Substitutions in an Antibody Fv Against a Cold Shock Domain Protein

The surface covered here is a mixed one: aromatic side chains sit beside arginines and acids on neighboring strands, and a polar loop lies at one edge. It belongs to a cold shock domain-containing protein from Chitinophagaceae, a member of a family well known for binding single-stranded nucleic acids. The binder is an antibody Fv, a heavy and a light variable domain. All structures and binding outcomes below are computed by a prediction model; none is measured.

Target sequence: MRKGVVSYFNSGKGFGFIEDHENGRRLFVHQSSADLMLQEGLEVFFESERGPKGYTAVHVSGSKPQEIQ

Starting Fv, heavy chain then light chain: VH: EVKLDETGGGLVQPGRPMKLSCVASGFSIENIVINWVRQSPEKGLEWVAQIYSEDEDVETYYSDSVKGRFTISRDDSKSSVYLQMNNLRVEDMGIYYCTGYYNRKVYWGQGTSVTVSS VL: DVVMTQTPLSLPVSLGDQASISCRSSQSDPLAIANSYNRWYLQKPGQSPKVLIYKYSNRASGVPDRFSGSGSGTDFTLKISRVEAEDLGVYFCSQDLEHSITFGGGTKLEIK

Computed backbone of the complex, before any changes:
């Protein structure tokens, strides 16, 4: 699970980019892959997934996944 | 200490090959983008090649000026990125840097000099 | 190909002067611009480039506040409010694109 920030979001088309805090790459993200409304500046957790057009952000959430104790 | 160190430069005749190395210290190059950038008085800073890998997938990209002649590669067990330069030309000479982004900070090596001359 | 146009190429100053350097990227695709990342560098003689400013206006750690950046899209500017001797050298702008980097031609800041 990686951390990043929404660096760009087009609310009309429902897509944007997430900047990965570790490596600085920008990953494509679609609103349908997030559990919250995306907007520029939002800090998120995500997973990277290889797709036909390169890497995309999936399982995008506003909070850390819950850990089993 | 986090750093990048280039080696392998020197004098080479036109048409001959040369291999550069970039060694990363203080971090893993897994999931890290590494670029080669060269510098000459005539052209300034010029991007050459990029490598990124995640899991078993490796992506490589090249500027048009070197495509087909240069190959970027990596060896994670040695924390190293390489630039194989074939069929070198006079316009390829300059100082070659490797540069990477790690933990929100940009790092550049000290550079290694490549001279292409008869 | 994306070309980064940097002006001026040479900037002679007296210590204490204000200095201003501009860059413009030829990238025209709105998505490619949105998927980009810009920086300003200073390169002193015998050294590799060091980051001064990133994402138009953010100062890198340890960079004095006399350096400021501004801009949006493909246009961005670096200003030095009062040039000091340690500021002399060559300044570069850059833009990270999806799979490449483009650099400005450089500006030599020197004593007139």
């Amino acid at each position: 699970m990686r951390k990043g920030v929404v660096s760009y979001f087009n609310s009309g088309k429902g897509f944007g980019f997430i900047e990965d805090h570790e490596n600085g790459r920008r990953l494509f993200v679609h609103q349908s892959s997030a559990d919250l409304m995306l907007q520029e500046g939002l800090e998120v957790f995500f997973e990277s997934e290889r797709g036909p057009k390169g890497y995309t952000a999936v399982h995008v959430s506003g909070s850390k996944p819950q850990e089993i104790q | 200490e986090v750093k990048l160190d280039e080696t392998g430069g020197g004098l080479v005749q036109p048409g001959r090959p040369m291999k550069l190395s970039c060694v990363a210290s203080g971090f893993s190059i897994e999931n890290i983008v590494i670029n080669w950038v060269r510098q000459s008085p005539e052209k300034g800073l010029e991007w050459v090649a990029q490598i990124y890998s995640e899991d078993e997938d490796v992506e490589t990209y090249y500027s048009d000026s070197v495509k087909g002649r240069f190959t970027i590669s990596r060896d994670d067990s040695k924390s190293s990125v390489y630039l194989q330069m074939n069929n070198l030309r006079v316009e390829d000479m300059g100082i070659y840097y490797c540069t990477g982004y790690y933990n929100r900070k940009v790092y550049w090596g000290q550079g290694t000099s490549v001279t292409v001359s008869s | 190909d994306v070309v980064m146009t940097q002006t001026p190429l040479s900037l002679p100053v007296s210590l204490g002067d204000q200095a201003s350097i501009s860059c413009r990227s030829s990238q025209s695709d709105p998505l490619a611009i949105a998927n980009s990342y810009n920086r300003w560098y200073l390169q002193k003689p015998g050294q590799s480039p060091k980051v001064l400013i990133y994402k138009y206006s953010n100062r890198a750690s340890g960079v004095p506040d006399r350096f400021s950046g501004s801009g949006s899209g493909t246009d961005f500017t670096l200003k030095i409010s009062r040039v000091e001797a340690e500021d002399l050298g060559v300044y570069f702008c850059s833009q990270d694109l999806e799979h490449s980097i483009t650099f400005g031609g450089g500006t030599k800041l020197e004593i007139k």

Binder residues carry the prefix H: or L:, and target residues carry none. Numbering runs sequentially along each chain, not by an antibody scheme.

In the starting model, the heavy chain covers the polar loop and the arginines. H:Y101 packs on E22, N23 and G24, H:R104 reaches H21, and the acids H:D57 and H:E59 form salt bridges with R50, H:E59 also pairing with R25. The light chain covers the aromatic side: L:L31 lies on F15, L:A34 on Y8 and F17, L:N35 on F17, and L:Y37 on E19 and R26. Each candidate below is compared with the incumbent, the best design so far, which at first is the starting Fv.

1. The first candidate carries two CDR-H1 substitutions, H:N31→G and H:V33→I. The combined change is predicted to hurt binding, by a clear margin, so the starting Fv remains the incumbent. Both positions keep their contacts: the backbone of residue 31 still hydrogen-bonds to N23, and residue 33 still packs on R25. The visible losses are at H:E54, which gives up a hydrogen bond to S48 and its packing on Y55. These may contribute, but the contacts don't settle which substitution is responsible.

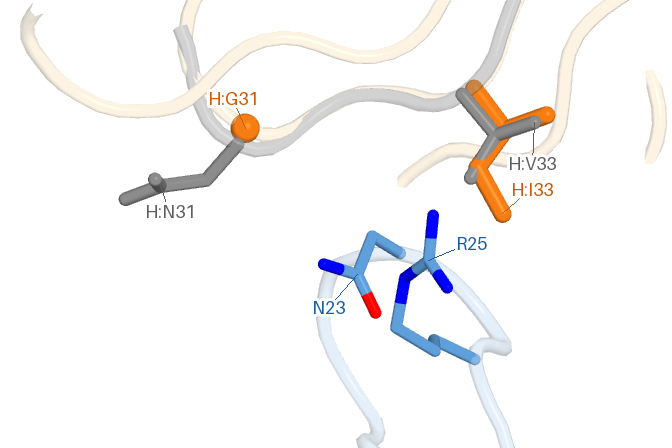
H:N31→G and H:V33→I in close-up near N23 and R25, with the old side chains gray, the new ones orange and the target's residues blue. Only one of the repeated predictions is pictured each time, with dashes for its possible hydrogen bonds; the text goes by what most predictions agree on, which may be fewer bonds.

2. Next come H:Y101→L in CDR-H3 and L:D96→G in CDR-L3. The complex between the target and this variant is predicted to bind far less tightly than the incumbent, which is kept. H:Y101 packs on E22, N23 and G24, while L:D96 only grazes R26. The variant has no reliable modelled placement, so its new contacts can't be read. Leucine lacks tyrosine's aromatic ring and hydroxyl, a plausible handicap beside this polar loop.

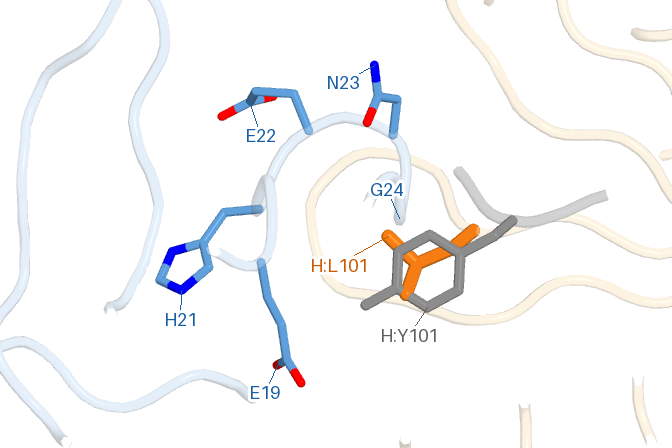
H:Y101→L in close-up, with E19, H21, E22, N23 and G24 of the target.

3. This candidate pairs H:D57→A in CDR-H2 with H:Y102→T in CDR-H3. Our model suggests that the pair strongly hinders recognition of the target, and the incumbent stands. H:D57 forms a salt bridge with R50, whereas H:Y102 makes only slight contact with E22. No trustworthy pose is available for the variant. Alanine has no charge to offer R50, which may be part of the cost, though the two effects can't be separated.

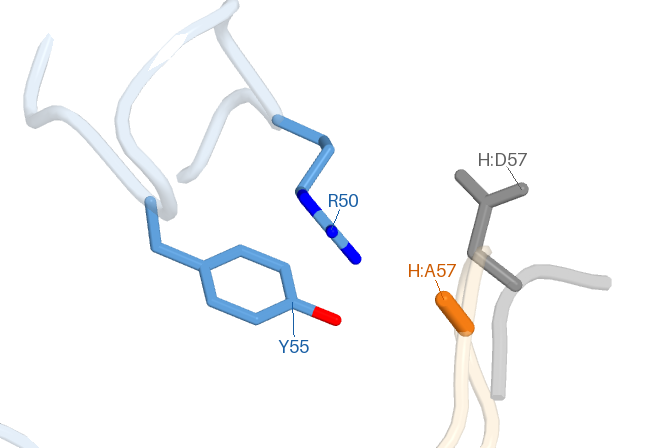
H:D57→A in close-up, with R50 and Y55 of the target.

4. Three substitutions arrive together: H:N31→G in CDR-H1, H:R104→Y in CDR-H3 and L:Y37→L in CDR-L1. The change is predicted to hurt binding badly, and the incumbent is unchanged. Before it, H:R104 packs on and hydrogen-bonds to H21, L:Y37 packs on E19 and R26, and the backbone of H:N31 bonds to N23. The variant's interface is too uncertain to describe. One possible factor is the loss of arginine's positive charge near the acidic residue E43.

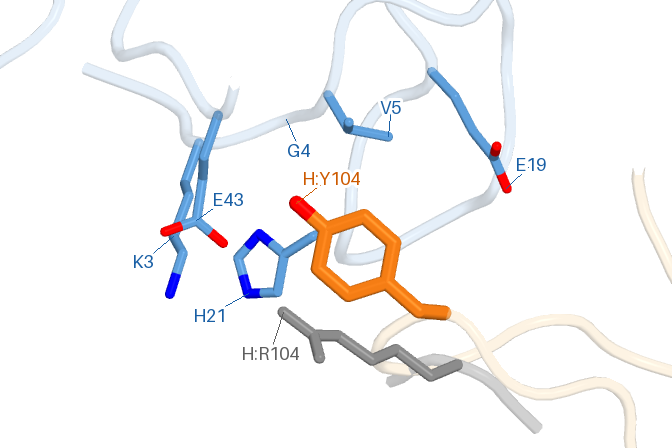
H:R104→Y in close-up, with K3, G4, V5, E19, H21 and E43 of the target.

5. H:R104→Y returns, now with L:Y37→W in CDR-L1. The complex with this variant is predicted to bind much less tightly than the incumbent, so nothing is carried forward. The starting contacts at stake are those of H:R104 with H21 and of L:Y37 with E19 and R26. Again the model can't place the variant dependably. Tryptophan keeps an aromatic ring at L:37 but is larger than tyrosine; whether that matters here is hidden by the accompanying change at H:104.

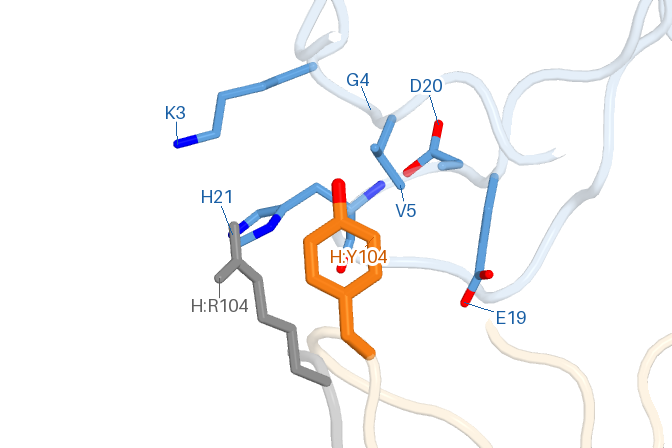
H:R104→Y in close-up, with K3, G4, V5, E19, D20 and H21 of the target.

6. H:Y101→L is tried again, this time beside L:A34→G in CDR-L1. Our model suggests that the combination greatly hinders recognition of the target, and the incumbent stays. H:Y101 covers E22, N23 and G24, and L:A34 packs on Y8 and F17. What replaces those contacts is unknown, because the predicted pose is unreliable. Glycine removes the small nonpolar side chain facing two aromatic residues, so both substitutions could plausibly weaken packing.

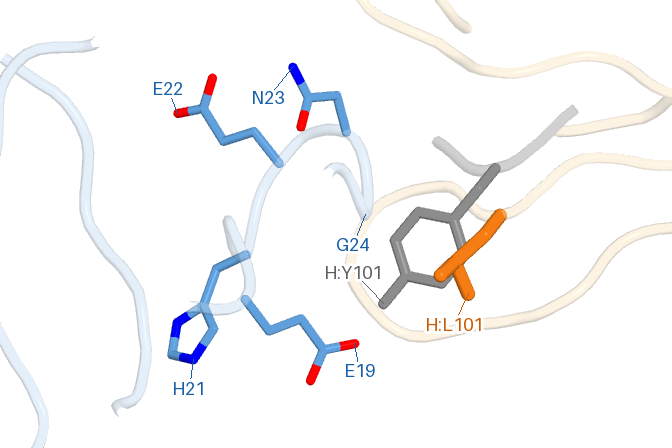
H:Y101→L in close-up, with E19, H21, E22, N23 and G24 of the target.

7. This candidate combines H:I32→N in CDR-H1 with H:E54→R in CDR-H2. The change is predicted to hurt binding severely, leaving the incumbent in place. H:I32 packs on N23; H:E54 makes a salt bridge with R2, a hydrogen bond to S48 and packing contact with Y55. The variant's own contacts remain unresolved. Arginine reverses the charge at H:54, so repulsion from R2 is a reasonable suspicion, with the share due to H:I32→N unknown.

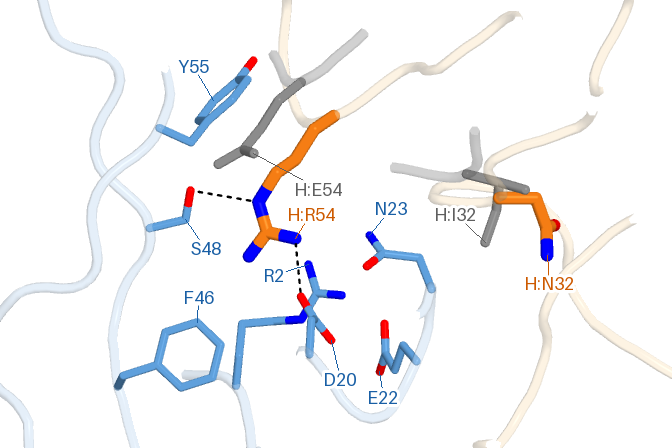
H:I32→N and H:E54→R in close-up, with R2, D20, E22, N23, F46, S48 and Y55 of the target.

8. Here H:D57→Y in CDR-H2, H:Y101→E in CDR-H3 and L:A34→E in CDR-L1 are made at once. The complex with this variant is predicted to bind far less tightly than the incumbent, which is retained. The old side chains pair with R50, pack on E22, N23 and G24, and pack on Y8 and F17, respectively. The new arrangement can't be modelled with confidence. Glutamate at H:101 would place a negative charge near the target's own acid E22, a likely source of repulsion.

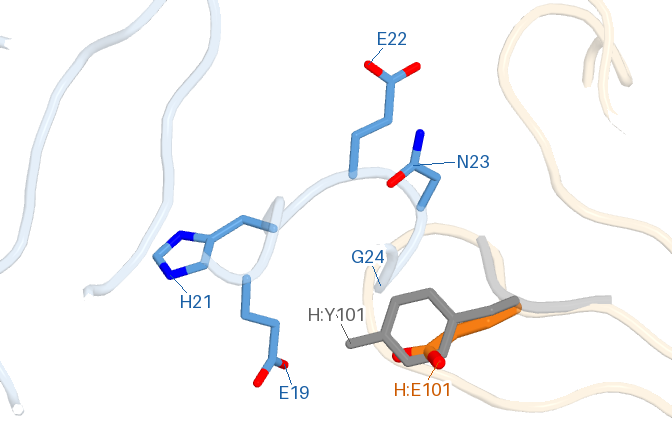
H:Y101→E in close-up, with the variant laid onto the earlier design's pose beside E19, H21, E22, N23 and G24 of the target.

9. H:V33→I, seen earlier with a different partner, now accompanies L:L31→Y in CDR-L1. Our model suggests that the pair enhances recognition of the target by a clear margin, so this variant becomes the incumbent. H:I33 still packs on R25. L:Y31 extends the old contact with F15 to F17 and F28, and L:N35 gains a hydrogen bond to R26. Tyrosine's aromatic ring suits this phenylalanine cluster, which may outweigh the loss of H:E54's salt bridge with R2 and H:E59's packing on Y55.

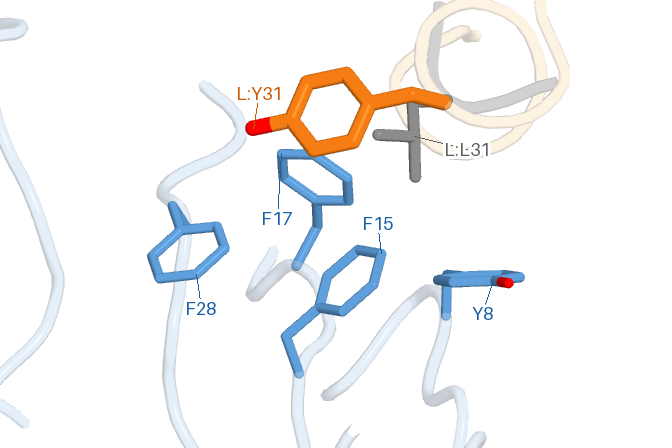
L:L31→Y in close-up, with Y8, F15, F17 and F28 of the target.

10. To the new incumbent are added H:N31→G, H:D57→W and L:Y37→L. The change is predicted to help binding clearly, and all three substitutions are carried forward. H:G31 keeps its backbone hydrogen bond to N23. H:W57 trades the salt bridge with R50 for packing on it and a hydrogen bond to Y55, while L:L37 packs on R26 as well as E19. Tryptophan's large aromatic surface can suit arginine even without a charge pair, but the gain belongs to the trio, not to one member.

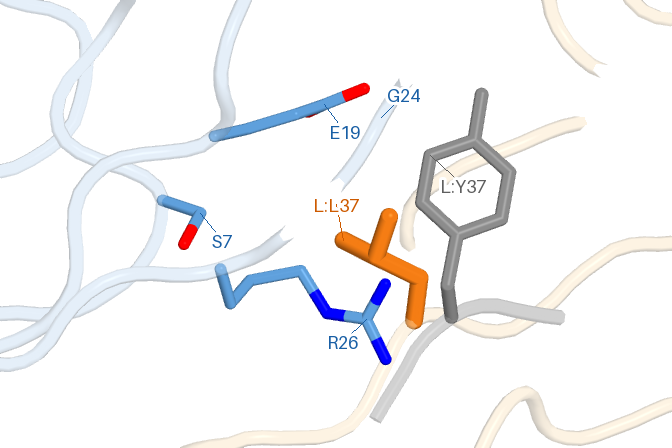
L:Y37→L in close-up, with S7, E19, G24 and R26 of the target.

11. Two neighbors in CDR-L1 change together, L:A34→I and L:N35→T. The complex with this variant is predicted to bind far less tightly than the incumbent, which is kept. L:I34 holds on to Y8 but loses F17. L:T35 still packs on F17, adds R26 and keeps its backbone hydrogen bond there. On the heavy chain, H:N103 loses its backbone pairing with E22. Isoleucine's extra bulk at L:34 may disturb the fit, although this is only an inference.

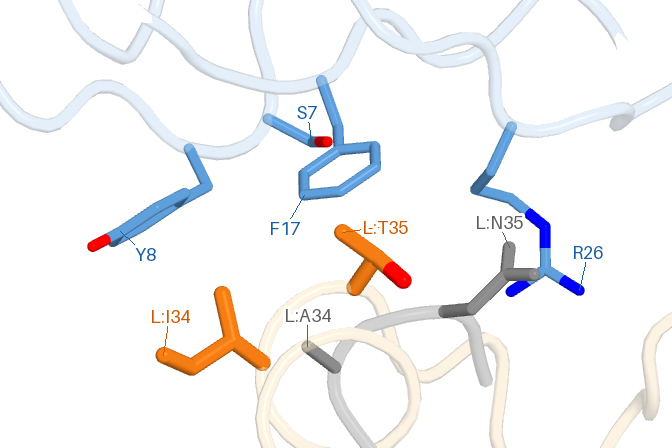
L:A34→I and L:N35→T in close-up, with the old binder laid onto the new pose beside S7, Y8, F17 and R26 of the target.

12. H:E30→R in CDR-H1 joins H:R104→Y in CDR-H3. Our model suggests that the pair sharply hinders recognition of the target, and the incumbent is unchanged. H:E30 makes only marginal contact with E22, and its replacement settles on nothing. H:R104 has a salt bridge with E43 and a backbone-to-backbone hydrogen bond with H21; H:Y104 loses both, though it still packs on and hydrogen-bonds to H21. Tyrosine can't replace arginine's positive charge opposite E43, a plausible part of the loss.

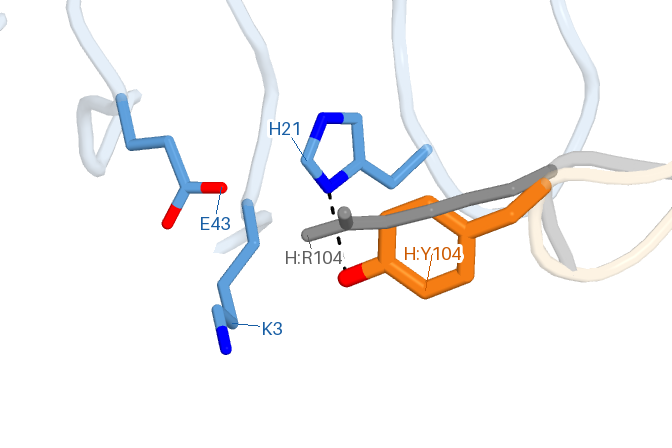
H:R104→Y in close-up, with K3, H21 and E43 of the target.

13. H:W57→D restores the original residue in CDR-H2, alongside L:L37→I in CDR-L1. The change is predicted to be neutral for binding, so the incumbent keeps tryptophan and leucine. H:D57 regains the salt bridge with R50 but loses tryptophan's packing there and its hydrogen bond to Y55. L:I37 keeps R26 and drops E19. Aspartate and tryptophan can each engage an arginine by different chemistry, which may explain the near balance.

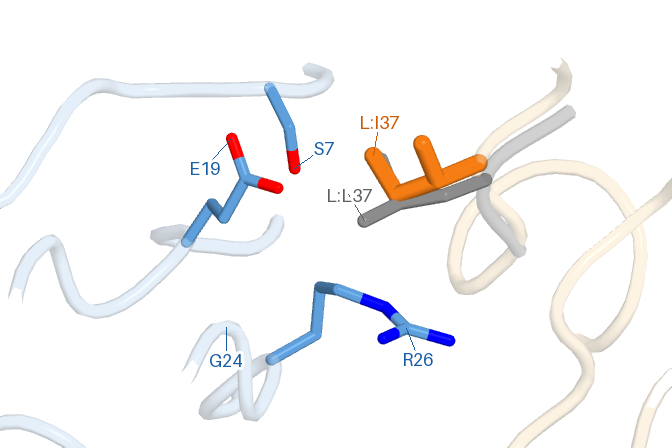
L:L37→I in close-up, with S7, E19, G24 and R26 of the target.

14. Both substitutions now fall in CDR-L1: L:Y31→R and L:N35→M. The complex with this variant is predicted to bind clearly more tightly than the incumbent and takes its place. L:R31 keeps F17 but gives up F28. L:M35 packs on R26 as well as F17 and retains the backbone hydrogen bond to R26. Methionine's longer, nonpolar side chain offers more packing surface than asparagine's, a plausible advantage beside F17, though the pair was changed together.

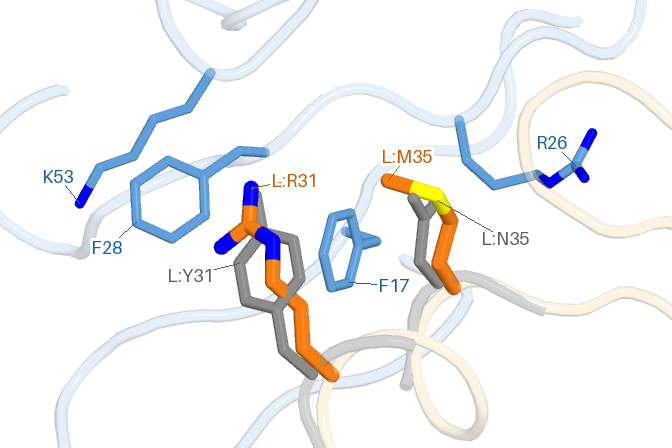
L:Y31→R and L:N35→M in close-up, with F17, R26, F28 and K53 of the target.

15. L:R31→Y reverses one of those substitutions, and H:Y102→V is added in CDR-H3. Our model suggests that the pair does not affect recognition of the target, so the incumbent stays. L:Y31 still packs on F17, and H:V102, like the tyrosine before it, barely meets E22. H:E59 regains a salt bridge with R25 while H:I32 loses N23. Arginine and tyrosine may be similarly serviceable at L:31, unless a small effect at H:102 masks a difference.

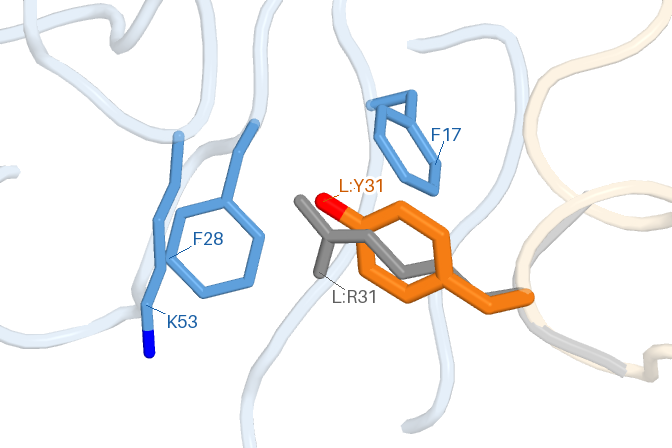
L:R31→Y in close-up, with F17, F28 and K53 of the target.

16. This candidate has H:Y52→D in CDR-H2 with L:R31→M and L:M35→D in CDR-L1. The change is predicted to hurt binding severely, and the incumbent holds. H:D52 swaps packing on R25 for a salt bridge, and L:M31 adds F15 to F17. L:D35 no longer packs on R26, though its backbone bond survives. H:W57 and H:E59 both lose their contacts with Y55. The added charge pairs evidently don't compensate in the model, perhaps because nonpolar and aromatic packing is lost.

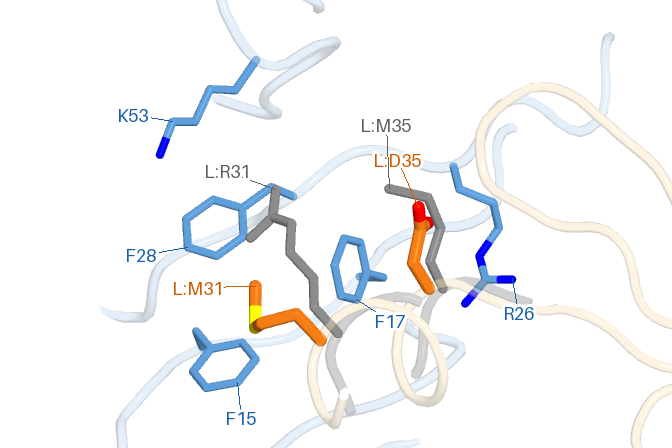
L:R31→M and L:M35→D in close-up, with F15, F17, R26, F28 and K53 of the target.

17. Adjacent CDR-H3 residues change in H:Y101→F and H:Y102→M. The complex with this variant is predicted to bind far less tightly than the incumbent, which remains. H:Y101 hydrogen-bonds to E19 and packs on E22, N23 and G24; H:F101 keeps only N23 and G24. H:M102 makes little contact, and the backbone of H:N103 shifts its bond from E22 to H21. Phenylalanine keeps the ring but lacks the hydroxyl, a likely reason the bond to E19 disappears.

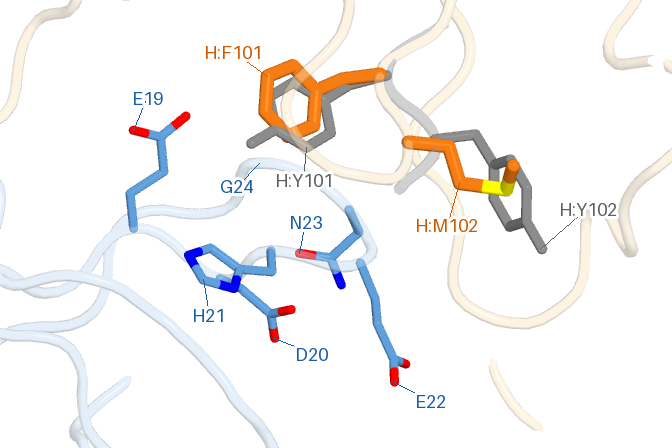
H:Y101→F and H:Y102→M in close-up, with E19, D20, H21, E22, N23 and G24 of the target.

18. H:Y101→F appears once more, with H:Y52→D in CDR-H2. Our model suggests that the pair hinders recognition of the target, by a clear margin, and the incumbent is kept. H:F101 packs on E22, N23 and G24 but again lacks the hydrogen bond to E19. H:D52 forms a salt bridge with R25, while H:W57 and H:E59 lose Y55. As before, extra charge pairing doesn't offset the other losses in the model, and the two substitutions can't be ranked.

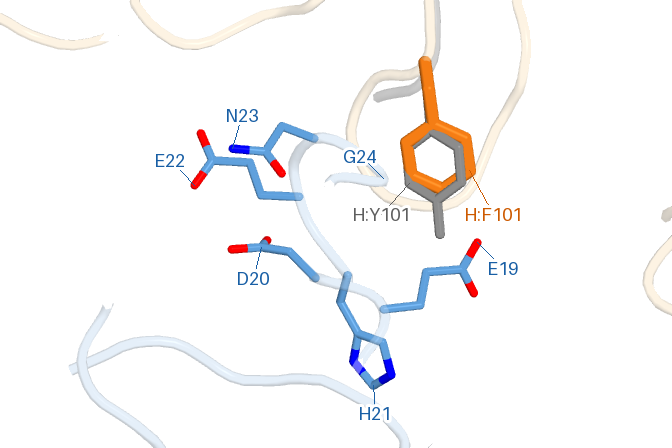
H:Y101→F in close-up, with E19, D20, H21, E22, N23 and G24 of the target.

The overall best is the variant from paragraph 14. Relative to the starting Fv it carries H:N31→G, H:V33→I, H:D57→W, L:L31→R, L:N35→M and L:Y37→L, and its predicted improvement is large.

Final Fv, heavy chain then light chain: VH: EVKLDETGGGLVQPGRPMKLSCVASGFSIEGIIINWVRQSPEKGLEWVAQIYSEDEWVETYYSDSVKGRFTISRDDSKSSVYLQMNNLRVEDMGIYYCTGYYNRKVYWGQGTSVTVSS VL: DVVMTQTPLSLPVSLGDQASISCRSSQSDPRAIAMSLNRWYLQKPGQSPKVLIYKYSNRASGVPDRFSGSGSGTDFTLKISRVEAEDLGVYFCSQDLEHSITFGGGTKLEIK

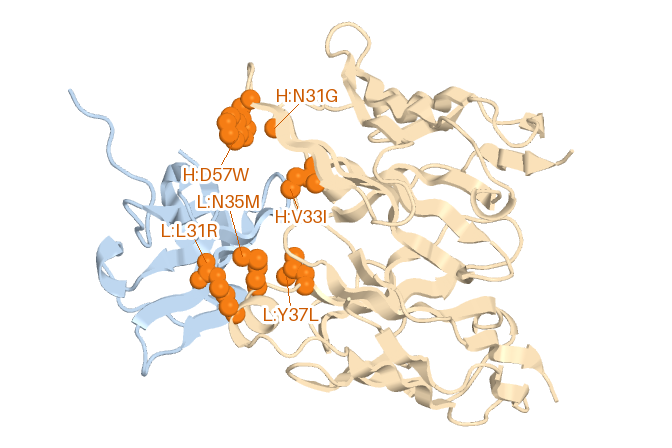
The whole final complex, with the target pale blue, the binder pale orange and the side chains that differ from the start shown as orange spheres.

What does this target want from a binder? At the polar loop, the predictions favor tyrosine at H:101, where it packs on E22, N23 and G24 and hydrogen-bonds to E19. Leucine, glutamate and phenylalanine all appear only in weaker candidates, each with other substitutions. Arginine is the safer choice at H:104, beside H21 and near E43: tyrosine there accompanies a large predicted loss three times, never alone.

Around the arginines, the advice is less rigid. At H:57, tryptophan packing on R50 and aspartate pairing with it look about equally good in the one direct exchange, which also changed L:37. Alanine and tyrosine at H:57 occur only in poor combinations. Tyrosine at H:52 is favored over aspartate, since both candidates with aspartate gain salt bridges yet lose contacts with Y55. Glycine at H:31 and isoleucine at H:33 are acceptable in the final context, but their early failure together warns that context matters.

On the light chain, the predictions favor a small nonpolar residue at L:34, against Y8 and F17; glycine, glutamate and isoleucine all come with large losses, though never alone. Methionine at L:35 suits F17 and R26, while threonine and aspartate appear in weaker combinations. L:31 accepts tyrosine or arginine near the phenylalanines. L:37 accepts leucine, and probably isoleucine, against R26.

The broad lesson is to match aromatic and nonpolar side chains to F17, Y55 and the flat of the loop, to keep positive charge near E43, and to avoid placing acids by E22 or buying new salt bridges at the expense of packing. These are predicted preferences, and where substitutions traveled together, each still needs testing alone.